# Fitting a nanobody to an acidic and aromatic surface

How does a binder grip a surface where charged groups lie among oily ones? The site on this target, an Immunity protein 63 domain-containing protein, mixes acidic side chains with aromatic rings across helices and loops. Covering nonpolar surface is generally favorable, but taking water away from a charge is costly unless a partner replaces it.

The target sequence is: MSKIVEAVNVMISNQDKIDSTYQGIYEPEVFFRYDKKHNWSILRNDAGDFYLHYYPAKYKVEDLASWPEEAWHEFRGMVSYNSKDLGTKEAKDSLRELYTVVKEKVFGMDDVLADIIKSDATW

The starting nanobody (VHH) is: DVQLVESGGGLVQAGGSLRLSCAASGFTDNNYVMYWGRQAPGKGREWVSGINSDGDTIAYAKSVKGRFTISRDNAKNTLYLQMNNLKPEDTALYYCARVRAGPDLLSYWGQGTQVTVSS

In silico complex, binder last:
Amino acid sequence: MSKIVEAVNVMISNQDKIDSTYQGIYEPEVFFRYDKKHNWSILRNDAGDFYLHYYPAKYKVEDLASWPEEAWHEFRGMVSYNSKDLGTKEAKDSLRELYTVVKEKVFGMDDVLADIIKSDATW
Amino acid sequence: DVQLVESGGGLVQAGGSLRLSCAASGFTDNNYVMYWGRQAPGKGREWVSGINSDGDTIAYAKSVKGRFTISRDNAKNTLYLQMNNLKPEDTALYYCARVRAGPDLLSYWGQGTQVTVSS
């Protein structure tokens, strides 16, 4: 298992540390900060492949999410991983799960699901 | 009351220069990315350039890099686009935008200023 897949699994296991989530202006892409210091984005392309990007700490996640895809060739220090190059089902499954976790946080699904669960309680 | 108003468009000969301005009002702070976009006759919208809130991250479309310069003056809430070495292909309606990403994406667009580059 590569270090990036291990890191992805750690982030999935520590979802309370995933904050500052933003829907990107490029609709397939969502942005987040992990542990208040690591800036990421994750997207799913039309072919079903996942791309995970890491950005230097000097960038603000809110600003990054506001840039269109056409701007990305200008950014320096970005590191990219993708499910096709990682080449394992396990890597793709981990990236898919992280994508879902971040997407749900962007749309506030934790609050929606918690409200639904609470409404089932007898009071 | 949020408003973006572009100015500085006009008719210019190929090889000439123009400076566009975008005056922003009704915003409570400067924490947003600003864009210039354009729409040529018979074409879809094209992103031209963007600048972040601090002015330290700037990006250009490949078609304008080296010819156009974006800047912002946060004290005046004004965005600028200096356009040099203009080509007939740069003929378009130029508009500015303010975009703030988030769970409720907020975007504001001006009505645009016409730039026409004659051959």
């Amino acid at each position: 298992m590569s270090k990036i897949v291990e890191a992805v699994n750690v982030m999935i296991s520590n979802q309370d540390k995933i904050d500052s989530t933003y829907q990107g202006i490029y609709e397939p892409e969502v942005f987040f900060r992990y542990d208040k210091k690591h800036n990421w984005s994750i997207l799913r392309n039309d072919a079903g492949d996942f791309y995970l990007h890491y950005y230097p700490a000097k960038y603000k996640v809110e600003d990054l999410a506001s840039w269109p895809e056409e701007a990305w060739h200008e950014f320096r220090g970005m590191v990219s991983y993708n499910s096709k190059d990682l080449g394992t089902k396990e890597a793709k499954d981990s990236l898919r799960e992280l994508y879902t976790v971040v997407k749900e946080k962007v749309f506030g699904m934790d609050d929606v699901l918690a409200d639904i669960i609470k409404s089932d309680a007898t009071w | 009351d949020v408003q973006l108003v572009e100015s500085g468009g006009g008719l210019v000969q190929a090889g000439g220069s123009l400076r566009l301005s975008c005056a922003a009002s009704g915003f409570t702070d400067n924490n947003y990315v600003m864009y210039w976009g354009r729409q040529a006759p018979g074409k879809g919208r094209e992103w031209v350039s963007g600048i972040n809130s601090d002015g330290d991250t700037i990006a250009y479309a490949k078609s304008v890099k080296g010819r156009f310069t974006i800047s912002r003056d946060n004290a005046k809430n004004t965005l600028y686009l200096q356009m040099n070495n203009l080509k007939p292909e740069d003929t378009a309606l130029y508009y500015c935008a303010r975009v703030r990403a988030g769970p409720d994406l907020l975007s504001y667009w001006g009505q645009g200023t016409q730039v026409t580059v004659s051959s």

All structures and binding changes here are computed, not measured in the lab. Numbering runs sequentially along each chain and follows no antibody scheme. Every mutation is in the binder, whose recognition loops are CDR1, CDR2 and CDR3, and each trial is built on and compared with the best design so far.

## 1. Arginine at 35

Is the p.Tyr35Arg variant predicted to bind the target more strongly? No, it appears to bind more weakly. In CDR1, Tyr35 hydrogen-bonds to the backbone of target Ser66 and Trp67 and rests against Trp67 and Pro68. The variant cannot be placed reliably on the target, but a flexible, charged arginine is plausibly a poor substitute for a ring here.

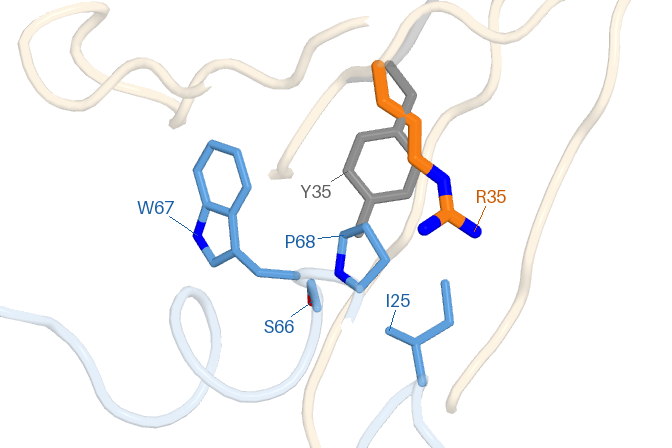
The p.Tyr35Arg mutation is overlaid on the earlier pose, with the old side chain gray, the new one orange, and target Ile25, Ser66, Trp67 and Pro68 blue. Dashes in these pictures mark polar contacts in a single prediction; the text goes by what most predictions agree on, which may be fewer bonds.

## 2. Lysine at 33, valine at 57

What affinity change is expected from p.Val33Lys with p.Thr57Val? A decrease. Val33 in CDR1 touches target Asp63, Ser66 and Trp67, while Thr57 in CDR2 meets target Tyr59, Trp67 and Phe75. The variant's placement is uncertain. Lysine may be too long and polar for valine's spot, though either mutation could be responsible.

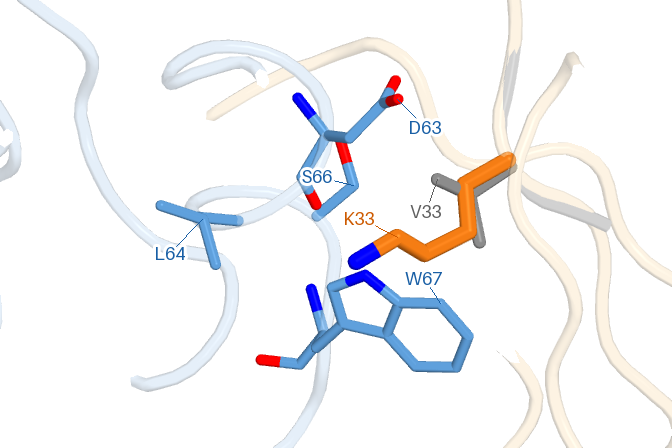
The p.Val33Lys mutation is overlaid near target Asp63, Leu64, Ser66 and Trp67.

## 3. Prolines at 101 and 104

Is p.Ala101Pro with p.Asp104Pro worth pursuing for binding? Yes, it is predicted to bind better, and both CDR3 mutations carry forward. Ala101 touches target Ala65 and Ser66 and makes a backbone hydrogen bond to Ser66. Pro101 gives up that bond and lies against target Tyr22, Glu62 and Ala65.

Binder position 104 has no lasting contact before or after. Prolines may stiffen the loop, and losing an aspartate may ease the approach to an acidic surface, but neither mutation can be credited alone.

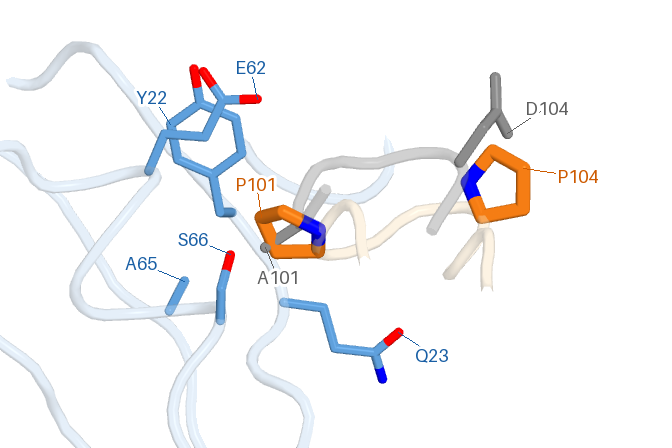
The p.Ala101Pro and p.Asp104Pro mutations appear with target Tyr22, Glu62, Ala65 and Ser66.

## 4. Histidine at 35, alanine at 103

Is p.Tyr35His with p.Pro103Ala predicted to strengthen binding? No, it appears to weaken it. Binder Tyr35 now only grazes target Ile25 and Ser66, whereas His35 hydrogen-bonds to the target's Ser66 backbone and touches Trp67. In CDR3, however, Ala103 loses proline's contacts with target Val106 and Phe107, and binder Pro101 leaves target Tyr22. The lost nonpolar contact may outweigh the new bond.

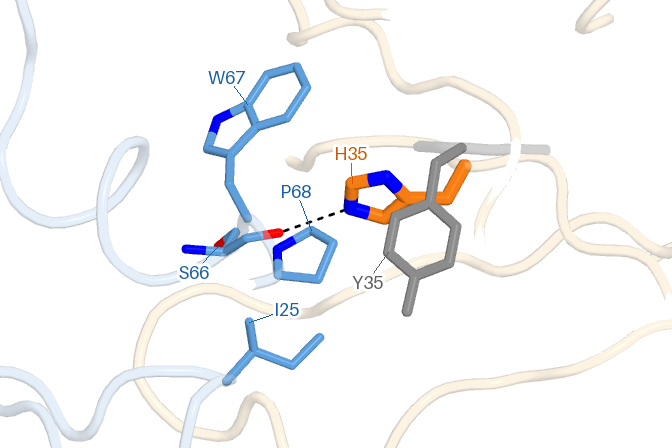
The p.Tyr35His mutation appears with target Ile25, Ser66, Trp67 and Pro68.

## 5. Aspartate at 99

What is the expected affinity change for p.Val99Asp? A large decrease. Val99 in CDR3 sits against target Ile25, hydrocarbon against hydrocarbon. No dependable complex emerges for the variant, but the likely cost is putting a charge beside a side chain that cannot compensate for lost water.

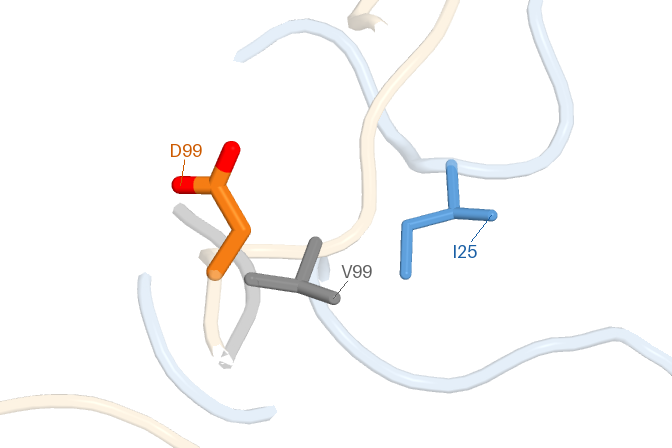
The p.Val99Asp mutation is overlaid near target Ile25.

## 6. Tyrosine at 52, tryptophan at 53

Is p.Asn52Tyr with p.Ser53Trp worth pursuing? No, its modelled binding is far worse. In CDR2, Asn52 touches and hydrogen-bonds to target Asp63, while Ser53 brushes target Lys60 and Asp63. The new contacts are uncertain, but two bulky rings may crowd a charged patch that accommodates small polar groups.

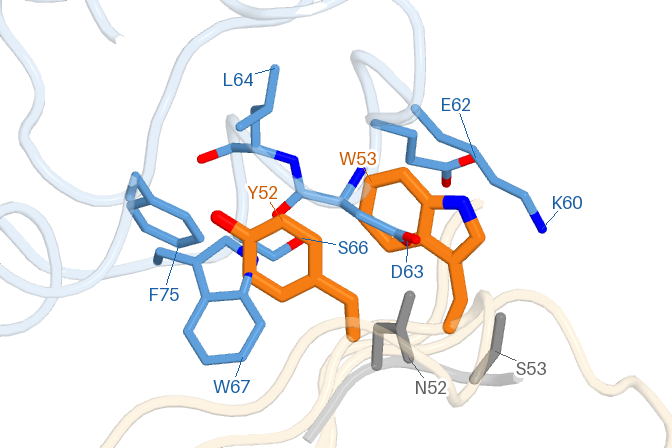
The p.Asn52Tyr and p.Ser53Trp mutations are overlaid near target Lys60, Glu62, Asp63 and Trp67.

## 7. Serine at 101, phenylalanine at 105

Is p.Pro101Ser with p.Leu105Phe predicted to bind more strongly? No, it appears to bind much more weakly. In CDR3, Pro101 meets target Tyr22, Glu62 and Ala65, and Leu105 meets target Ile25. Serine may loosen the loop, or phenylalanine may fit badly, and without a trustworthy arrangement the cause stays open.

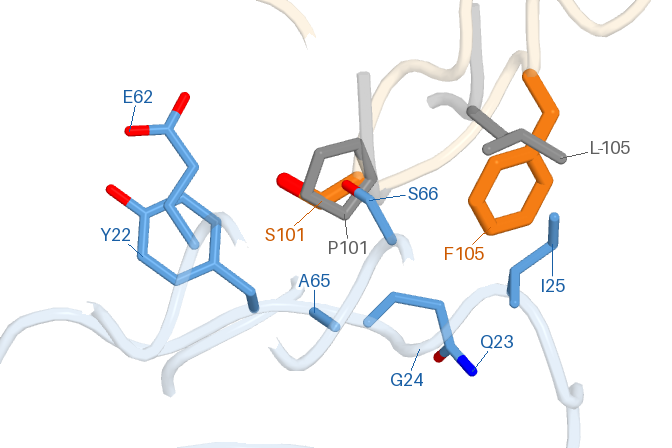
The p.Pro101Ser and p.Leu105Phe mutations appear with target Tyr22, Ile25, Glu62 and Ala65.

## 8. Aspartate at 100, serine at 102

What affinity change is expected from p.Arg100Asp with p.Gly102Ser? A decrease. In CDR3, Arg100 now only skims target Glu62, its original salt-bridge partner, while Gly102 hydrogen-bonds to target Gln23, backbone to backbone. Neither replacement holds a contact. Binder Val99 gains target Ser66, but binder Pro101 loses target Ala65.

Glycine may permit a backbone shape that serine resists, and aspartate may be unwelcome near the target's glutamate.

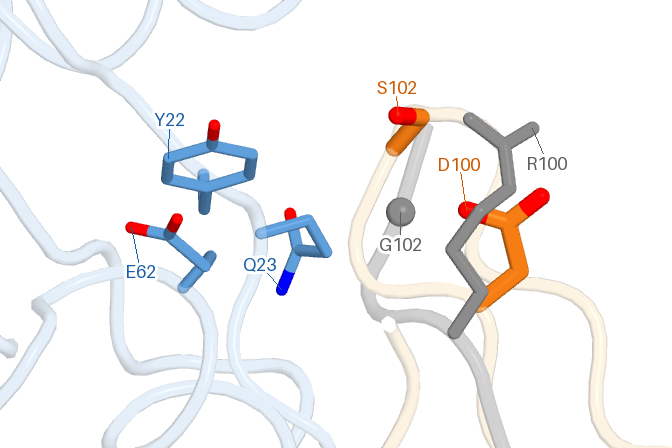
The p.Arg100Asp and p.Gly102Ser mutations appear with target Tyr22, Gln23 and Glu62.

## 9. Lysine at 33, phenylalanine at 58

Is p.Val33Lys with p.Ile58Phe worth pursuing? No, it is predicted to bind far worse. Binder Val33 still nestles against target Asp63, Ser66 and Trp67, while Ile58 in CDR2 has no stable contact. As in trial 2, the variant finds no convincing placement. That casts suspicion on the shared lysine, although it is not tested alone.

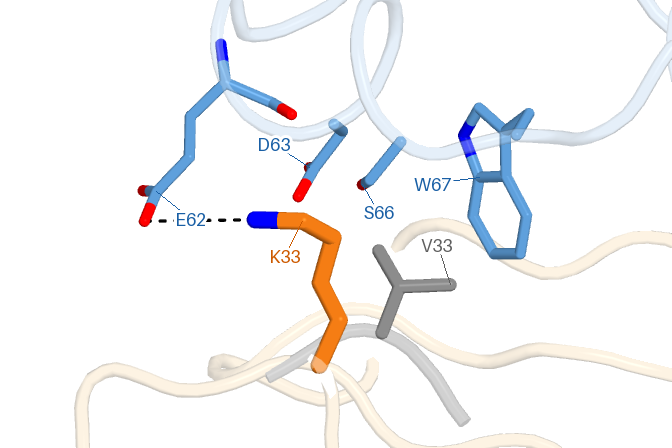
The p.Val33Lys mutation appears with target Glu62, Asp63, Ser66 and Trp67.

## 10. Tyrosines at 53 and 101

Is p.Ser53Tyr with p.Pro101Tyr predicted to strengthen binding? No, it appears to weaken it greatly. Binder Ser53 lies at the edge of target Lys60 and Asp63, and binder Pro101 fits against target Tyr22, Glu62 and Ala65. Where the tyrosines would sit is unclear, but either position may lack room for a large ring.

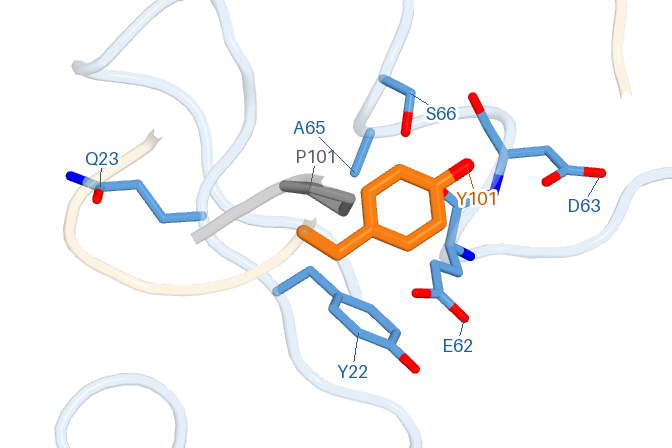
The p.Pro101Tyr mutation is overlaid near target Tyr22, Glu62 and Ala65.

## 11. Threonine at 106

What is the expected affinity change for p.Leu106Thr? None to speak of. Neither side chain at this CDR3 position consistently reaches the target, which probably explains the tolerance. The best design so far keeps its leucine.

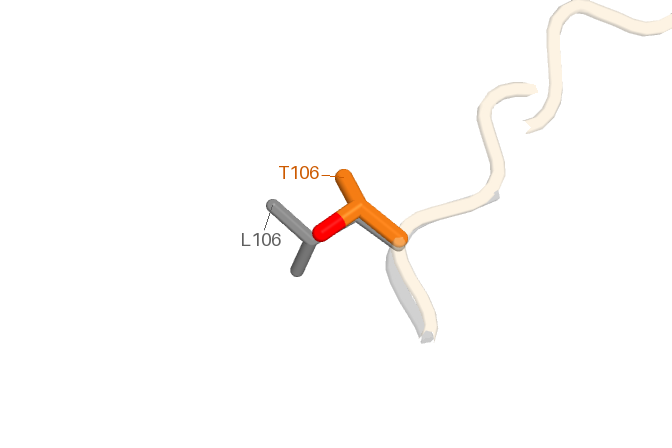
The p.Leu106Thr mutation appears with no target residue close enough to draw.

## 12. Arginine at 101

Is p.Pro101Arg worth pursuing? No, its computed binding is far worse. Binder Pro101 touches target Glu62 as well as Tyr22 and Ala65, so a positive charge might seem attractive, yet the variant has no well-defined placement. This single mutation suggests that compact shape or backbone restraint matters more here than a possible salt bridge.

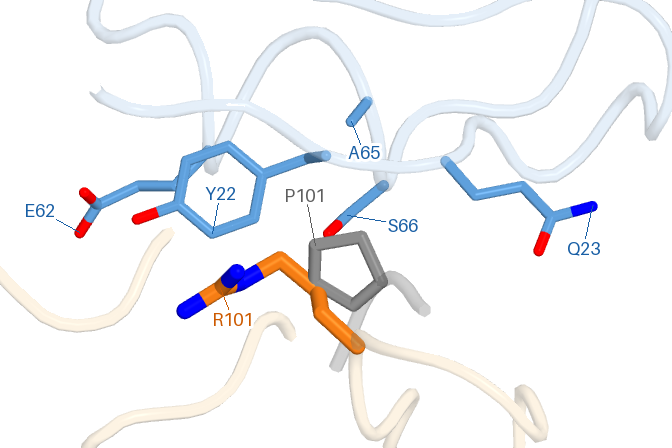
The p.Pro101Arg mutation appears with target Tyr22, Glu62 and Ala65.

## 13. Threonine at 58, proline at 105

Is p.Ile58Thr with p.Leu105Pro predicted to bind more strongly? Yes, it appears to, and both mutations carry forward. Binder position 58 still makes no regular contact, while Pro105 keeps leucine's contact with target Ile25 and adds Gln23.

Elsewhere, binder Ser53 gains a hydrogen bond to target Asp63, and binder Val99 and Pro103 reach target Ser66 and Gln23, respectively. Binder Thr57 loses target Trp67. Another proline may settle CDR3 into a useful shape, but the threonine could also contribute.

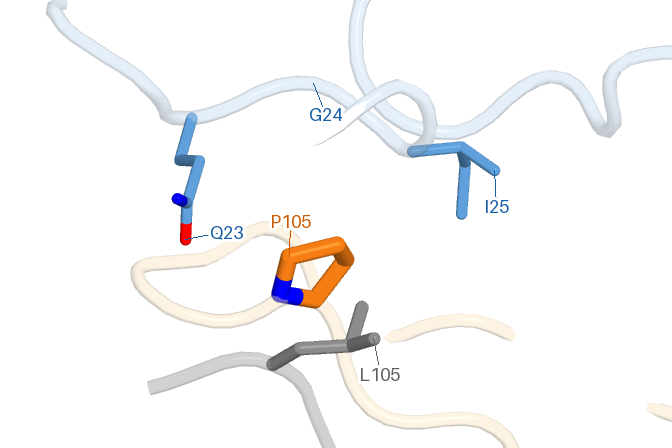
The p.Leu105Pro mutation appears with target Gln23, Gly24 and Ile25.

## 14. Methionine at 57

What is the expected affinity change for p.Thr57Met? A large increase, so the mutation is kept. By now binder Thr57 touches only target Tyr59, whereas Met57 also reaches Leu64, Trp67 and Phe75. Its long, flexible, nonpolar side chain probably fills this aromatic-rich patch better than a short, branched one.

Binder Asn31 gains a hydrogen bond to target Lys60, and binder Tyr60 a backbone hydrogen bond to target Glu74. Binder Ala59 trades target Trp67 for Ala71. Meanwhile, binder Ser53 loses a hydrogen bond to target Lys60, and binder Pro105 leaves target Gln23.

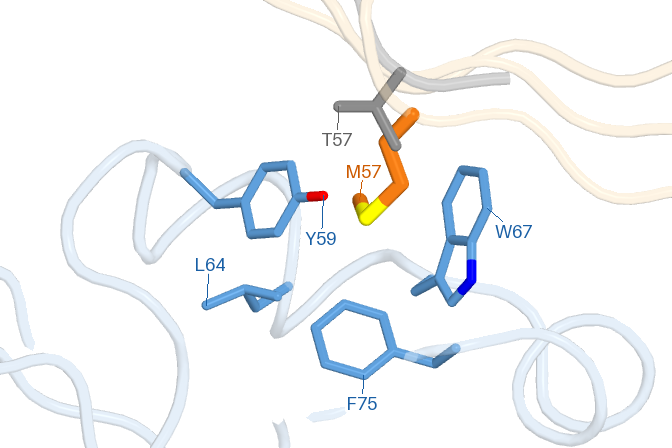
The p.Thr57Met mutation appears with target Tyr59, Leu64, Trp67 and Phe75.

## 15. Glutamate at 52

Is p.Asn52Glu worth pursuing? No, it is predicted to bind far worse. Like asparagine, binder Glu52 touches target Asp63, but it brings negative charges together, and repulsion is the likely penalty. Binder Asn31 also loses its bond to target Lys60. New contacts from binder Ala59 to target Trp67 and binder Lys62 to target His73 apparently do not compensate.

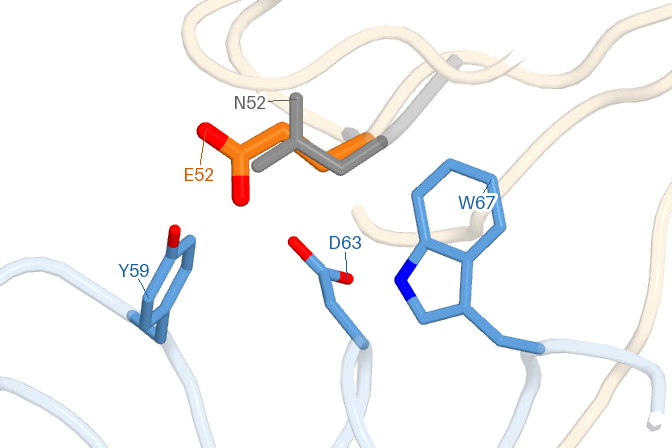
The p.Asn52Glu mutation appears with target Tyr59, Asp63 and Trp67.

## What this target wants from a binder

The best design overall comes from trial 14 and carries p.Thr57Met, p.Ile58Thr, p.Ala101Pro, p.Asp104Pro and p.Leu105Pro. It is predicted to bind far better than the starting nanobody, with a confidently modelled interface.

Its sequence is: DVQLVESGGGLVQAGGSLRLSCAASGFTDNNYVMYWGRQAPGKGREWVSGINSDGDMTAYAKSVKGRFTISRDNAKNTLYLQMNNLKPEDTALYYCARVRPGPPPLSYWGQGTQVTVSS

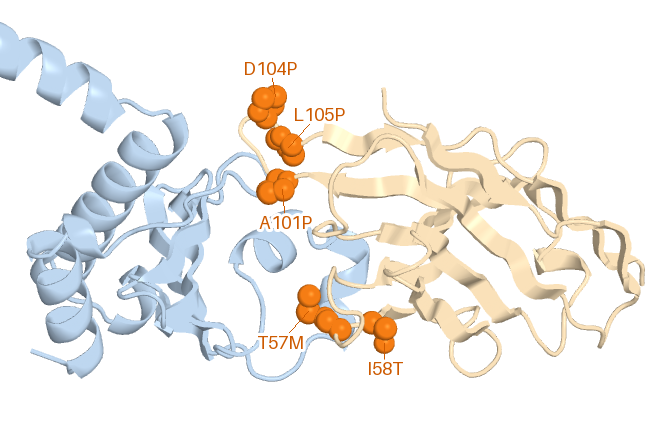
The whole final complex shows the target in pale blue, the binder in pale orange, and side chains that differ from the start as orange spheres.

Most clearly, the predictions favor a long nonpolar side chain, methionine, at binder position 57, against target Tyr59, Leu64, Trp67 and Phe75. Binder Val33, Tyr35 and framework Trp47 cover the neighboring surface around target Trp67 and Pro68. Polar partners meet the charges: binder Asn52 and Ser53 stay small and neutral beside target Asp63, binder Asn31 and Asp54 engage target Lys60, and binder Lys65 pairs with target Glu74.

In CDR3, they favor a compact, proline-rich stretch. Pro101 sits against target Tyr22, Glu62 and Ala65, Gly102 bonds to the target's Gln23 backbone, Pro103 covers target Val106 and Phe107, and Pro105 meets target Ile25.

The predictions argue against acidic side chains at binder positions 52 and 99, and against arginine at 35 or 101. With less certainty, because the mutations come in pairs, they also discourage lysine at 33 and large aromatic rings at 52, 53, 101 and 105.